Interviewer: The target is the FecR N-terminal domain-containing protein from Nitrosospira briensis, possibly just one domain of it: MAGVQREDIVWKTAVEWVIREHGSSNSADLKELIAWLNQDSSHRAAYEEASRIWLLAVFVPSSTPPSNE

The starting binder is a nanobody, numbered sequentially along its chain: QVQLQESGGGLVQPGGSLRLSCAASGFTSRIHLMRWYRQAPGEEREFVAFIIPVVDYTNYADSVKGRFTISRDNGKNTLYLQMNSLKPEDTAVYFCVADAFRRPPSWGQGTQVTVSS

This is the structural model for those sequences.
């Protein structure tokens, strides 16, 4: 695909996977996720970032950055 | 670096409403997550709500569900928090937080909300 905004599409897909994972999951979802992650290293990178922001979003910060960072 | 400026805080009676705004400026492309936190005097900072802009997914702390609504301008990096049915326990400094790809989180300076009869 010679698509413009491929990076945005990959990011959206990764976020959607993380949301599904925390809402409900089953073996079919896991199989599809693994297949998608194996298609491209950028998919893995996006999924890792989406997982990280999910953890940040739902967790009370254990360390608040200084105001000048 | 993203700069965040909160506004809309103030003094309100119980049962009242306020709308907080958070304007994001500077290097605002690729903001992945926007959040509201609050902190009352002598207490730890508390999660209030978040939004994931790419899909407009929202989530709230149990203490504010049904009363607060997080939103943003379509295509803009302005975050809102509509606060209805305010209670004295909602009194706090409210902070907006933005997470951008490859950047540490940016925090606003906070805006004071006081709910008092």
């Amino acid at each position: 695909m010679a698509g413009v905004q491929r990076e945005d599409i990959v990011w959206k897909t990764a976020v959607e996977w993380v949301i599904r994972e925390h809402g409900s999951s089953n073996s079919a979802d896991l199989k599809e996720l693994i297949a998608w992650l194996n298609q491209d290293s950028s998919h893995r990178a996006a999924y890792e970032e989406a997982s990280r922001i999910w953890l940040l979003a739902v967790f009370v910060p254990s360390s608040t950055p200084p105001s000048n960072e | 670096q993203v700069q965040l400026q909160e506004s809309g805080g103030g003094l309100v009676q119980p049962g009242g409403s306020l709308r907080l705004s958070c304007a994001a400026s500077g290097f605002t492309s690729r903001i992945h997550l926007m959040r509201w936190y609050r902190q009352a005097p002598g207490e730890e900072r508390e999660f209030v709500a978040f939004i994931i802009p790419v899909v407009d997914y929202t989530n709230y702390a149990d203490s504010v569900k049904g009363r607060f609504t997080i939103s943003r301008d379509n295509g803009k990096n302005t975050l809102y928090l509509q606060m209805n049915s305010l209670k004295p326990e909602d009194t706090a400094v409210y902070f907006c937080v933005a997470d951008a790809f490859r950047r540490p989180p940016s925090w606003g300076q906070g805006t004071q909300v006081t709910v008092s009869s």

How does it sit?

Designer: The structures and outcomes here are all predictions, with no measured affinities behind them. The nanobody lies against a largely helical surface. In its CDR1 loop, His32 rests on target Trp11, Leu33 meets Ile53 and Ala57, and Arg35 hydrogen-bonds to the backbone of Leu56. In CDR2, Phe50 covers target Ala57 and Val58, while Ile52, Val54 and Val55 share a patch made of Trp11, Lys12 and Val15. Binder Tyr57 lies against target Ile19 and Trp54. Framework residues Tyr37, Arg45 and Trp107 reach the target's stretch from Phe59 to Thr64.

Interviewer: Each variant is compared with the template, meaning the best design so far. What does mutating binder Thr28 to Phe do?

Designer: It scores about level with the template, so Thr28 stays. Neither side chain at this CDR1 position makes lasting contact with the target, and the ring apparently has nothing to settle against.

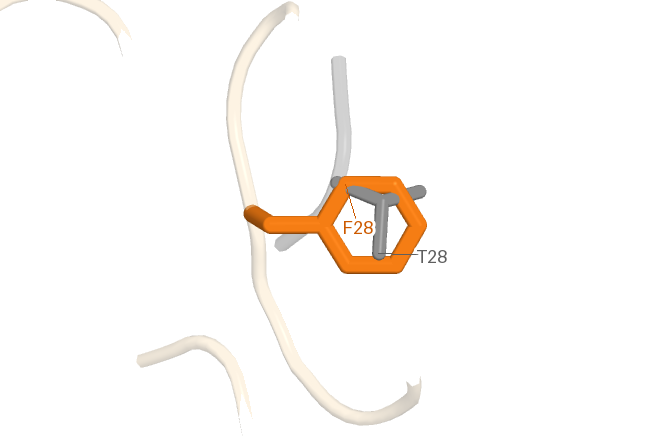
Thr28 to Phe, with the old side chain gray and the new one orange; target residues, blue in these close-ups, are too distant to appear. In every panel, a dashed line is a polar contact in that particular model; the text goes by what most predictions agree on, which may be fewer bonds.

Interviewer: And Val55 to Tyr?

Designer: That is predicted to weaken binding greatly, and it is dropped. Valine sits against target Lys12, whereas the tyrosine variant has no reliable docking arrangement. A large ring may not fit where the compact valine meets the helix.

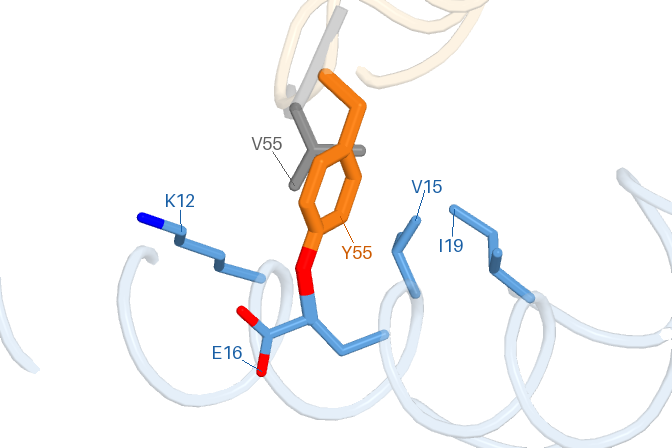
Val55 to Tyr, near target Lys12, Val15, Glu16 and Ile19.

Interviewer: What about His32 to Leu together with Tyr57 to Ile?

Designer: The pair scores far below the template and is discarded. Binder His32 contacts target Trp11, and Tyr57 contacts Ile19 and Trp54. With both rings replaced by aliphatic side chains, the binder cannot be placed with confidence. This variant can't tell us which mutation is responsible.

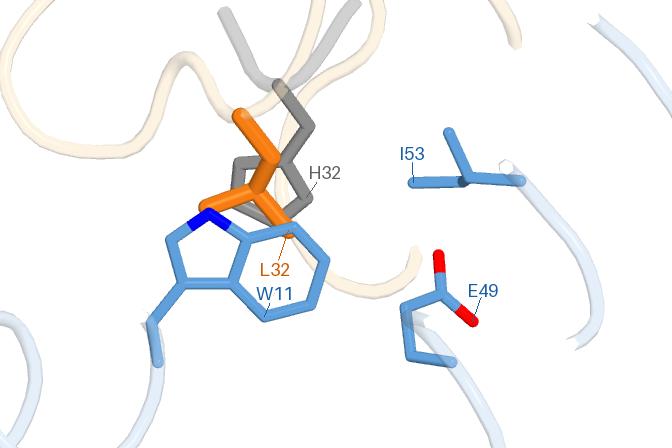
His32 to Leu, near target Trp11, Glu49 and Ile53.

Interviewer: How does Phe50 to Pro fare?

Designer: It comes out ahead in the prediction and becomes the template. Proline keeps the contact with target Ala57 but gives up Val58, and the binder shifts. Its Phe47 now meets target Phe59 and Val60, and its Ile52 reaches Ile53. Meanwhile binder Tyr37 stops resting on target Pro61, and Tyr57 leaves Ile19. My inference is that removing the bulky ring lets the surrounding surfaces settle together better.

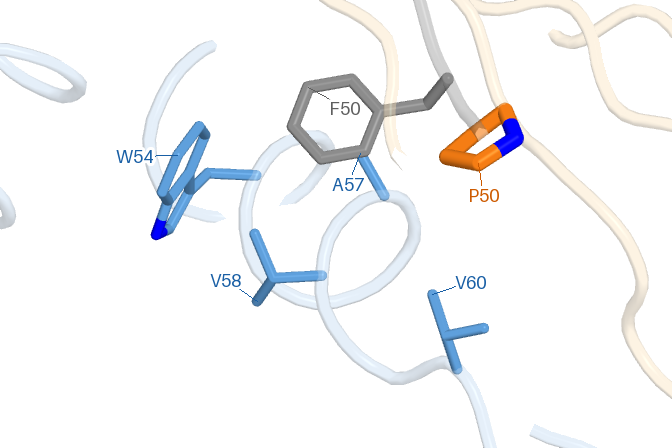
Phe50 to Pro, near target Trp54, Ala57, Val58 and Val60.

Interviewer: What happens with binder Asn59 to Ser?

Designer: Predicted binding is essentially unchanged, so Asn59 remains. Asparagine only grazes target Ala57 and Val60, and serine grazes just Ala57. The pose moves: binder Tyr57 regains target Ile19 and Trp107 meets Pro66, while Phe47 loses Phe59 and Ile52 loses Ala57. Those exchanges may simply cancel.

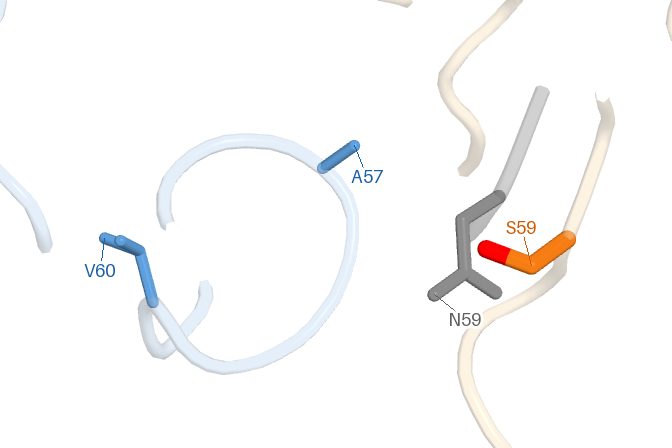
Asn59 to Ser, near target Ala57 and Val60.

Interviewer: And His32 to Glu?

Designer: This mutation is predicted to strengthen binding, and it joins Pro50 in the template. Histidine lies against target Trp11 and Ile53 in the shifted pose. Glutamate keeps both contacts and forms a salt bridge with target Arg52. It also touches target Glu49, bringing two negative charges close together, but the attraction to arginine plausibly outweighs that cost. Elsewhere, binder Tyr57 recovers its contact with Ile19.

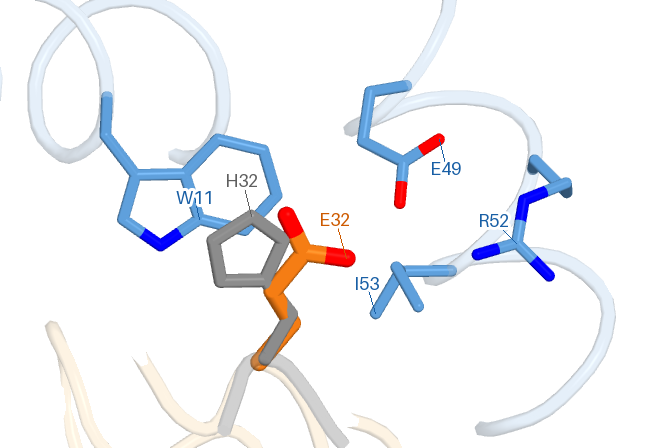
His32 to Glu, near target Trp11, Glu49, Arg52 and Ile53.

Interviewer: What does Val54 to Ile do?

Designer: It scores about the same, and the template keeps valine. Both side chains touch target Trp11, Lys12 and Val15. Isoleucine is similarly branched and hydrophobic, and its extra carbon seems to fit without finding a new partner.

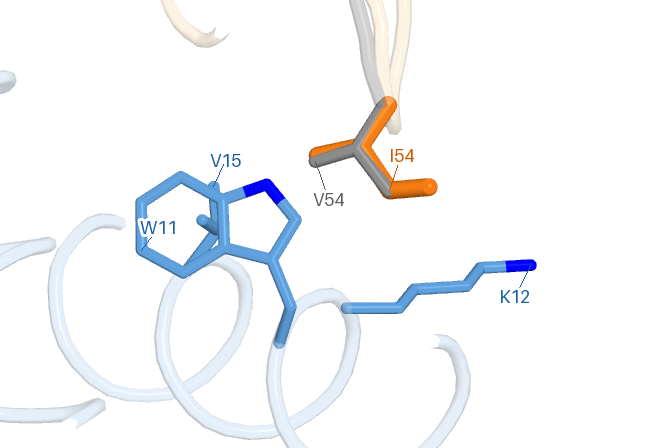
Val54 to Ile, near target Trp11, Lys12 and Val15.

Interviewer: How about binder Arg30 to Gln?

Designer: The prediction is roughly a tie, so Arg30 stays. Arginine leans on target Trp11, while glutamine only brushes Gln5. In the variant, target Arg6 gains a salt bridge with binder Glu32 and a contact with binder Phe101, which may make up for the loss.

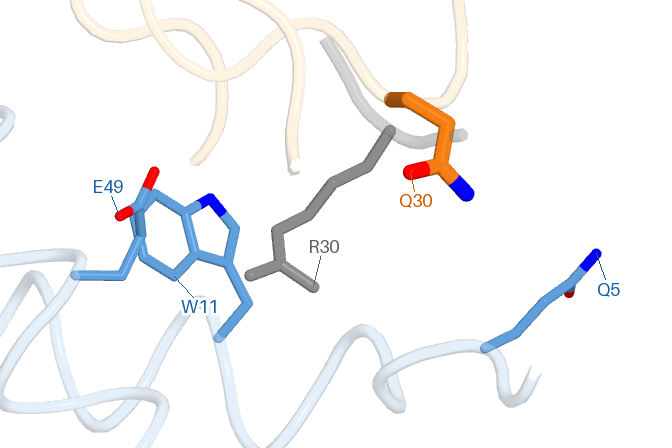
Arg30 to Gln, near target Gln5, Trp11 and Glu49.

Interviewer: And binder Tyr57 to Arg?

Designer: It comes out far behind in the prediction and is not kept. Tyrosine now spans target Ile19, Trp54, Ala57 and Val58. Arginine reaches only the first two, and binder Ile52 also loses target Ile53. A flexible, charged chain is probably a poor substitute for a broad ring on this hydrophobic patch.

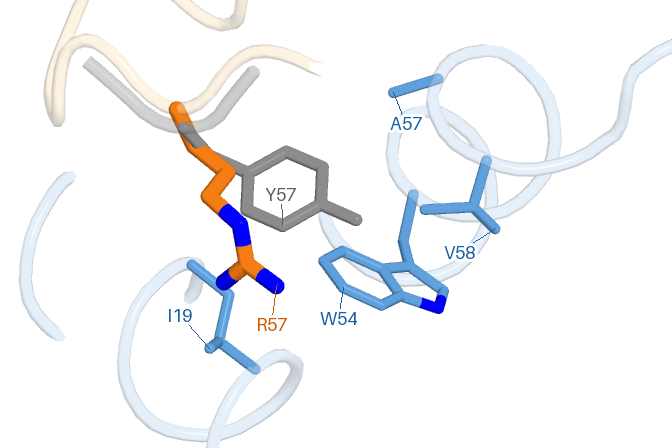
Tyr57 to Arg, near target Ile19, Trp54, Ala57 and Val58.

Interviewer: What about Leu33 to Ser?

Designer: That is predicted to diminish binding sharply, so leucine stays. It nestles against target Ile53, Leu56 and Ala57, and with serine no dependable pose emerges. A small polar side chain may leave that nonpolar surface uncovered, or support the binder's own loop less well.

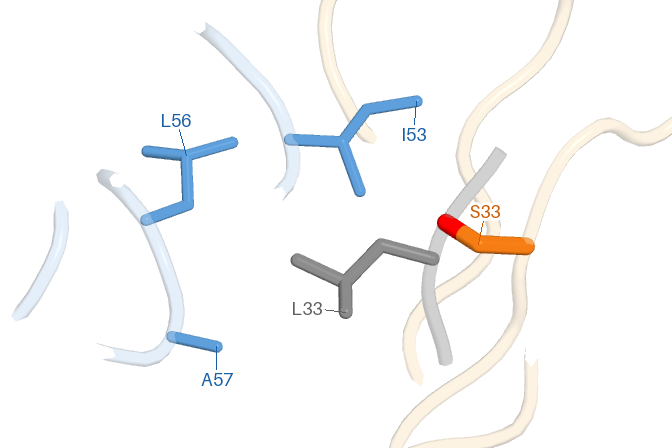
Leu33 to Ser, near target Ile53, Leu56 and Ala57.

Interviewer: How does Ile52 to Tyr compare?

Designer: It scores well below the template, a large drop, and is set aside. Isoleucine contacts target Ile53 and Ala57, while the tyrosine variant's placement is uncertain. The space there may be too tight for a longer side chain with a polar tip.

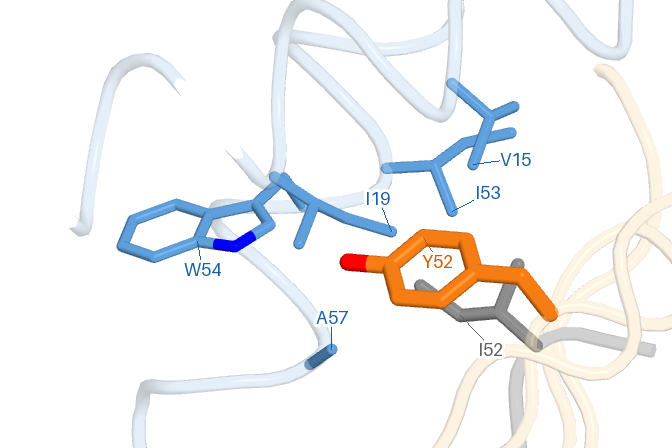
Ile52 to Tyr, near target Val15, Ile19, Ile53, Trp54 and Ala57.

Interviewer: And Ile52 to Lys?

Designer: Lysine is also predicted to weaken binding severely, again with no trustworthy pose. It would put a charge where isoleucine meets nonpolar Ile53 and Ala57 on the target. Together, the two substitutions suggest this site prefers a compact hydrophobic residue, and Ile52 is retained.

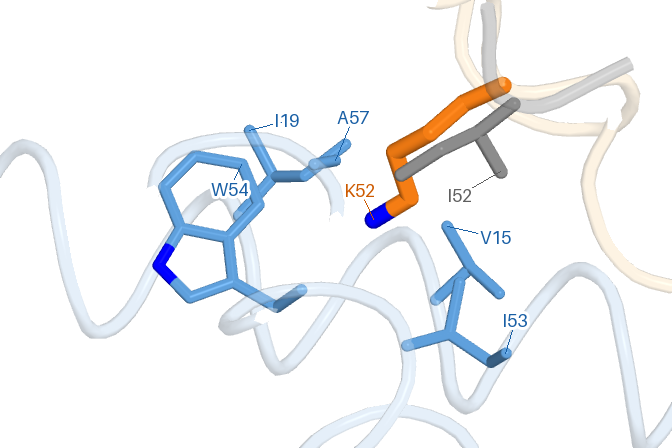
Ile52 to Lys, laid onto the earlier design's pose, near target Val15, Ile19, Ile53, Trp54 and Ala57.

Interviewer: What does Asn59 to Ser do now that the template has Glu32?

Designer: Once more it scores level and is left out. Asparagine skims target Ala57 and Val58, and serine skims Ala57 alone. Such light contact seems to contribute little in either setting.

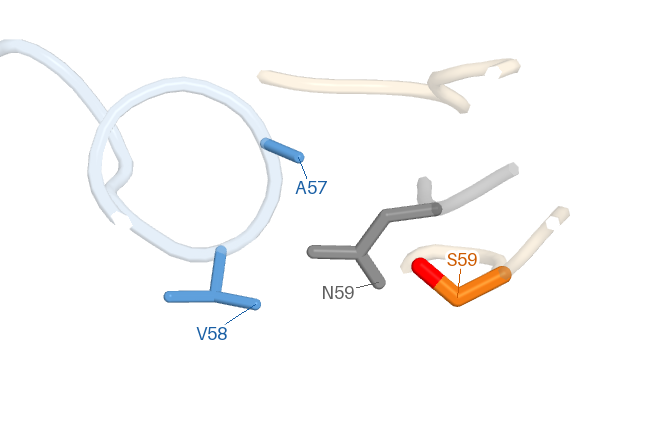
Asn59 to Ser, near target Ala57 and Val58.

Interviewer: What about Val54 to Trp combined with Tyr57 to Ile?

Designer: The combination comes out far behind in the prediction, and neither mutation is kept. No convincing pose remains. Tryptophan could crowd the site that valine fills against target Trp11, Lys12 and Val15. Isoleucine could cover too little of tyrosine's patch on Ile19, Trp54, Ala57 and Val58. Both failing pairs contain Ile57, which makes it a suspect, but it never appears alone.

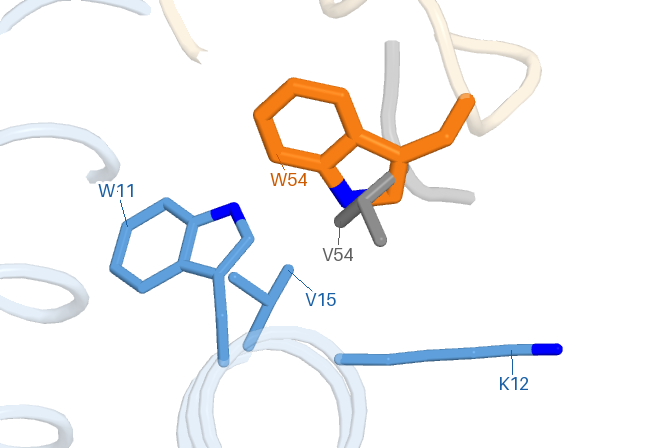
Val54 to Trp, laid onto the earlier design's pose, near target Trp11, Lys12 and Val15.

Interviewer: And Tyr57 to Thr by itself?

Designer: It is predicted to diminish binding greatly, so the template stands. Tyrosine's hold on target Ile19, Trp54, Ala57 and Val58 gives way to an uncertain pose. Threonine offers a hydroxyl but no ring, which suggests that the broad aromatic surface is what matters.

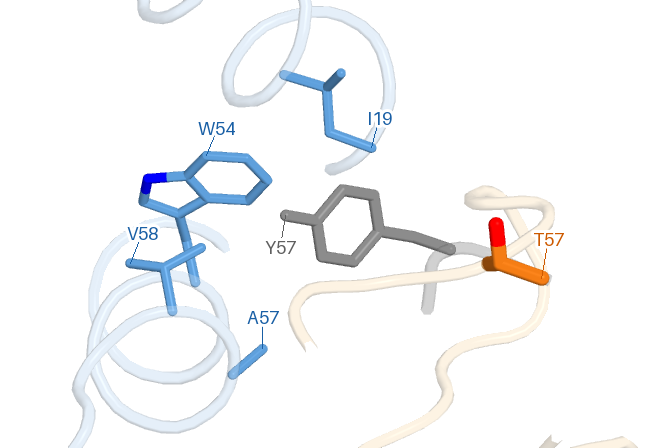
Tyr57 to Thr, laid onto the earlier design's pose, near target Ile19, Trp54, Ala57 and Val58.

Interviewer: How about Pro50 to Gln with Tyr57 to Trp?

Designer: Together they are predicted to boost binding, and both enter the template. Like proline, glutamine touches target Ala57, but its amide also hydrogen-bonds to that residue's backbone. Tryptophan keeps an aromatic face on target Ile19, Trp54 and Ala57, though it gives up Val58. Binder Arg35 regains its hydrogen bond to the backbone of Leu56.

The hydrogen bonds or the larger ring could explain the gain, and I can't assign it to either mutation. Binder Leu33 also loses its contacts with target Ile53, Leu56 and Ala57, so those contacts alone may not explain why serine fares so poorly there.

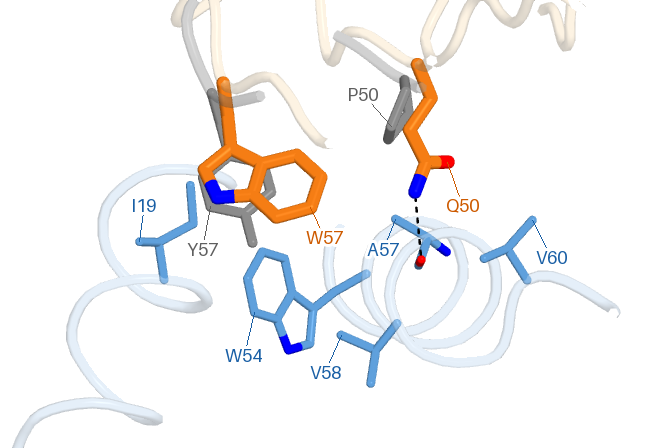
Pro50 to Gln and Tyr57 to Trp, near target Ile19, Trp54, Ala57, Val58 and Val60.

Interviewer: And Thr28 to Phe with Phe101 to Tyr?

Designer: That variant scores on a par with the template, so neither is adopted. Position 28 still has no stable partner. In CDR3, either ring at 101 rests on target Glu49, and the added hydroxyl brings no evident benefit. Binder Trp107 picks up target Pro65 without changing the outcome.

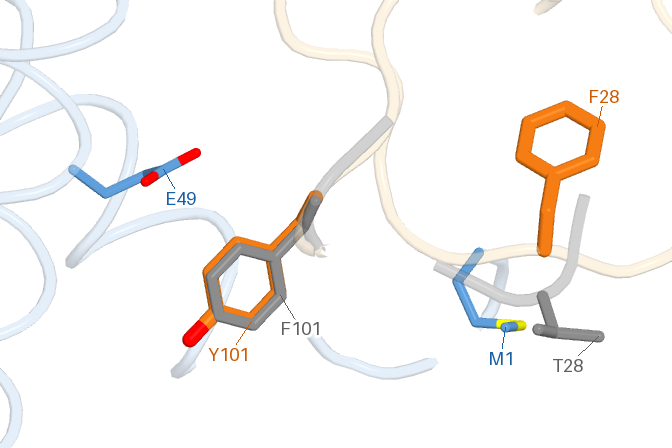
Thr28 to Phe and Phe101 to Tyr, with target Met1 and Glu49.

Interviewer: Which design is best overall?

Designer: The one carrying His32 to Glu, Phe50 to Gln and Tyr57 to Trp. It scores far above the start, with a confidently predicted interface. Its sequence is: QVQLQESGGGLVQPGGSLRLSCAASGFTSRIELMRWYRQAPGEEREFVAQIIPVVDWTNYADSVKGRFTISRDNGKNTLYLQMNSLKPEDTAVYFCVADAFRRPPSWGQGTQVTVSS

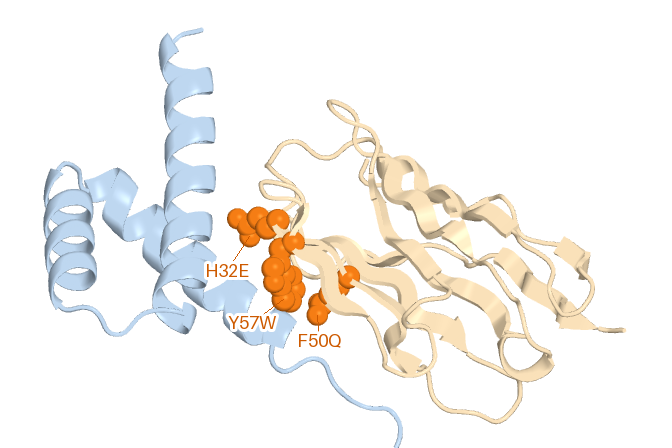
The whole final complex, with the target pale blue, the binder pale orange and the side chains that differ from the start as orange spheres.

Interviewer: What does this target want from a binder?

Designer: The predictions favor a large aromatic at binder position 57, over target Ile19, Trp54 and Ala57. They favor compact hydrophobic residues nearby: isoleucine at 52 against target Ile53, valine or isoleucine at 54 against Trp11, Lys12 and Val15, and valine at 55 against Val15. Leucine is worth keeping at 33, though its role is less clear.

For polar contacts, they favor glutamate at 32, paired with target Arg52, and Arg35 bonded to the backbone of Leu56. At 50, proline does better than phenylalanine, and glutamine works alongside Trp57 by reaching the backbone of target Ala57. Binder positions 28, 30, 59 and 101 tolerate the substitutions tried, with no predicted gain.

The changes to avoid, on these predictions, are losing the ring at 57, putting tyrosine or lysine at 52, tyrosine at 55 or serine at 33. Tryptophan at 54 is doubtful too, though it appears only alongside another mutation.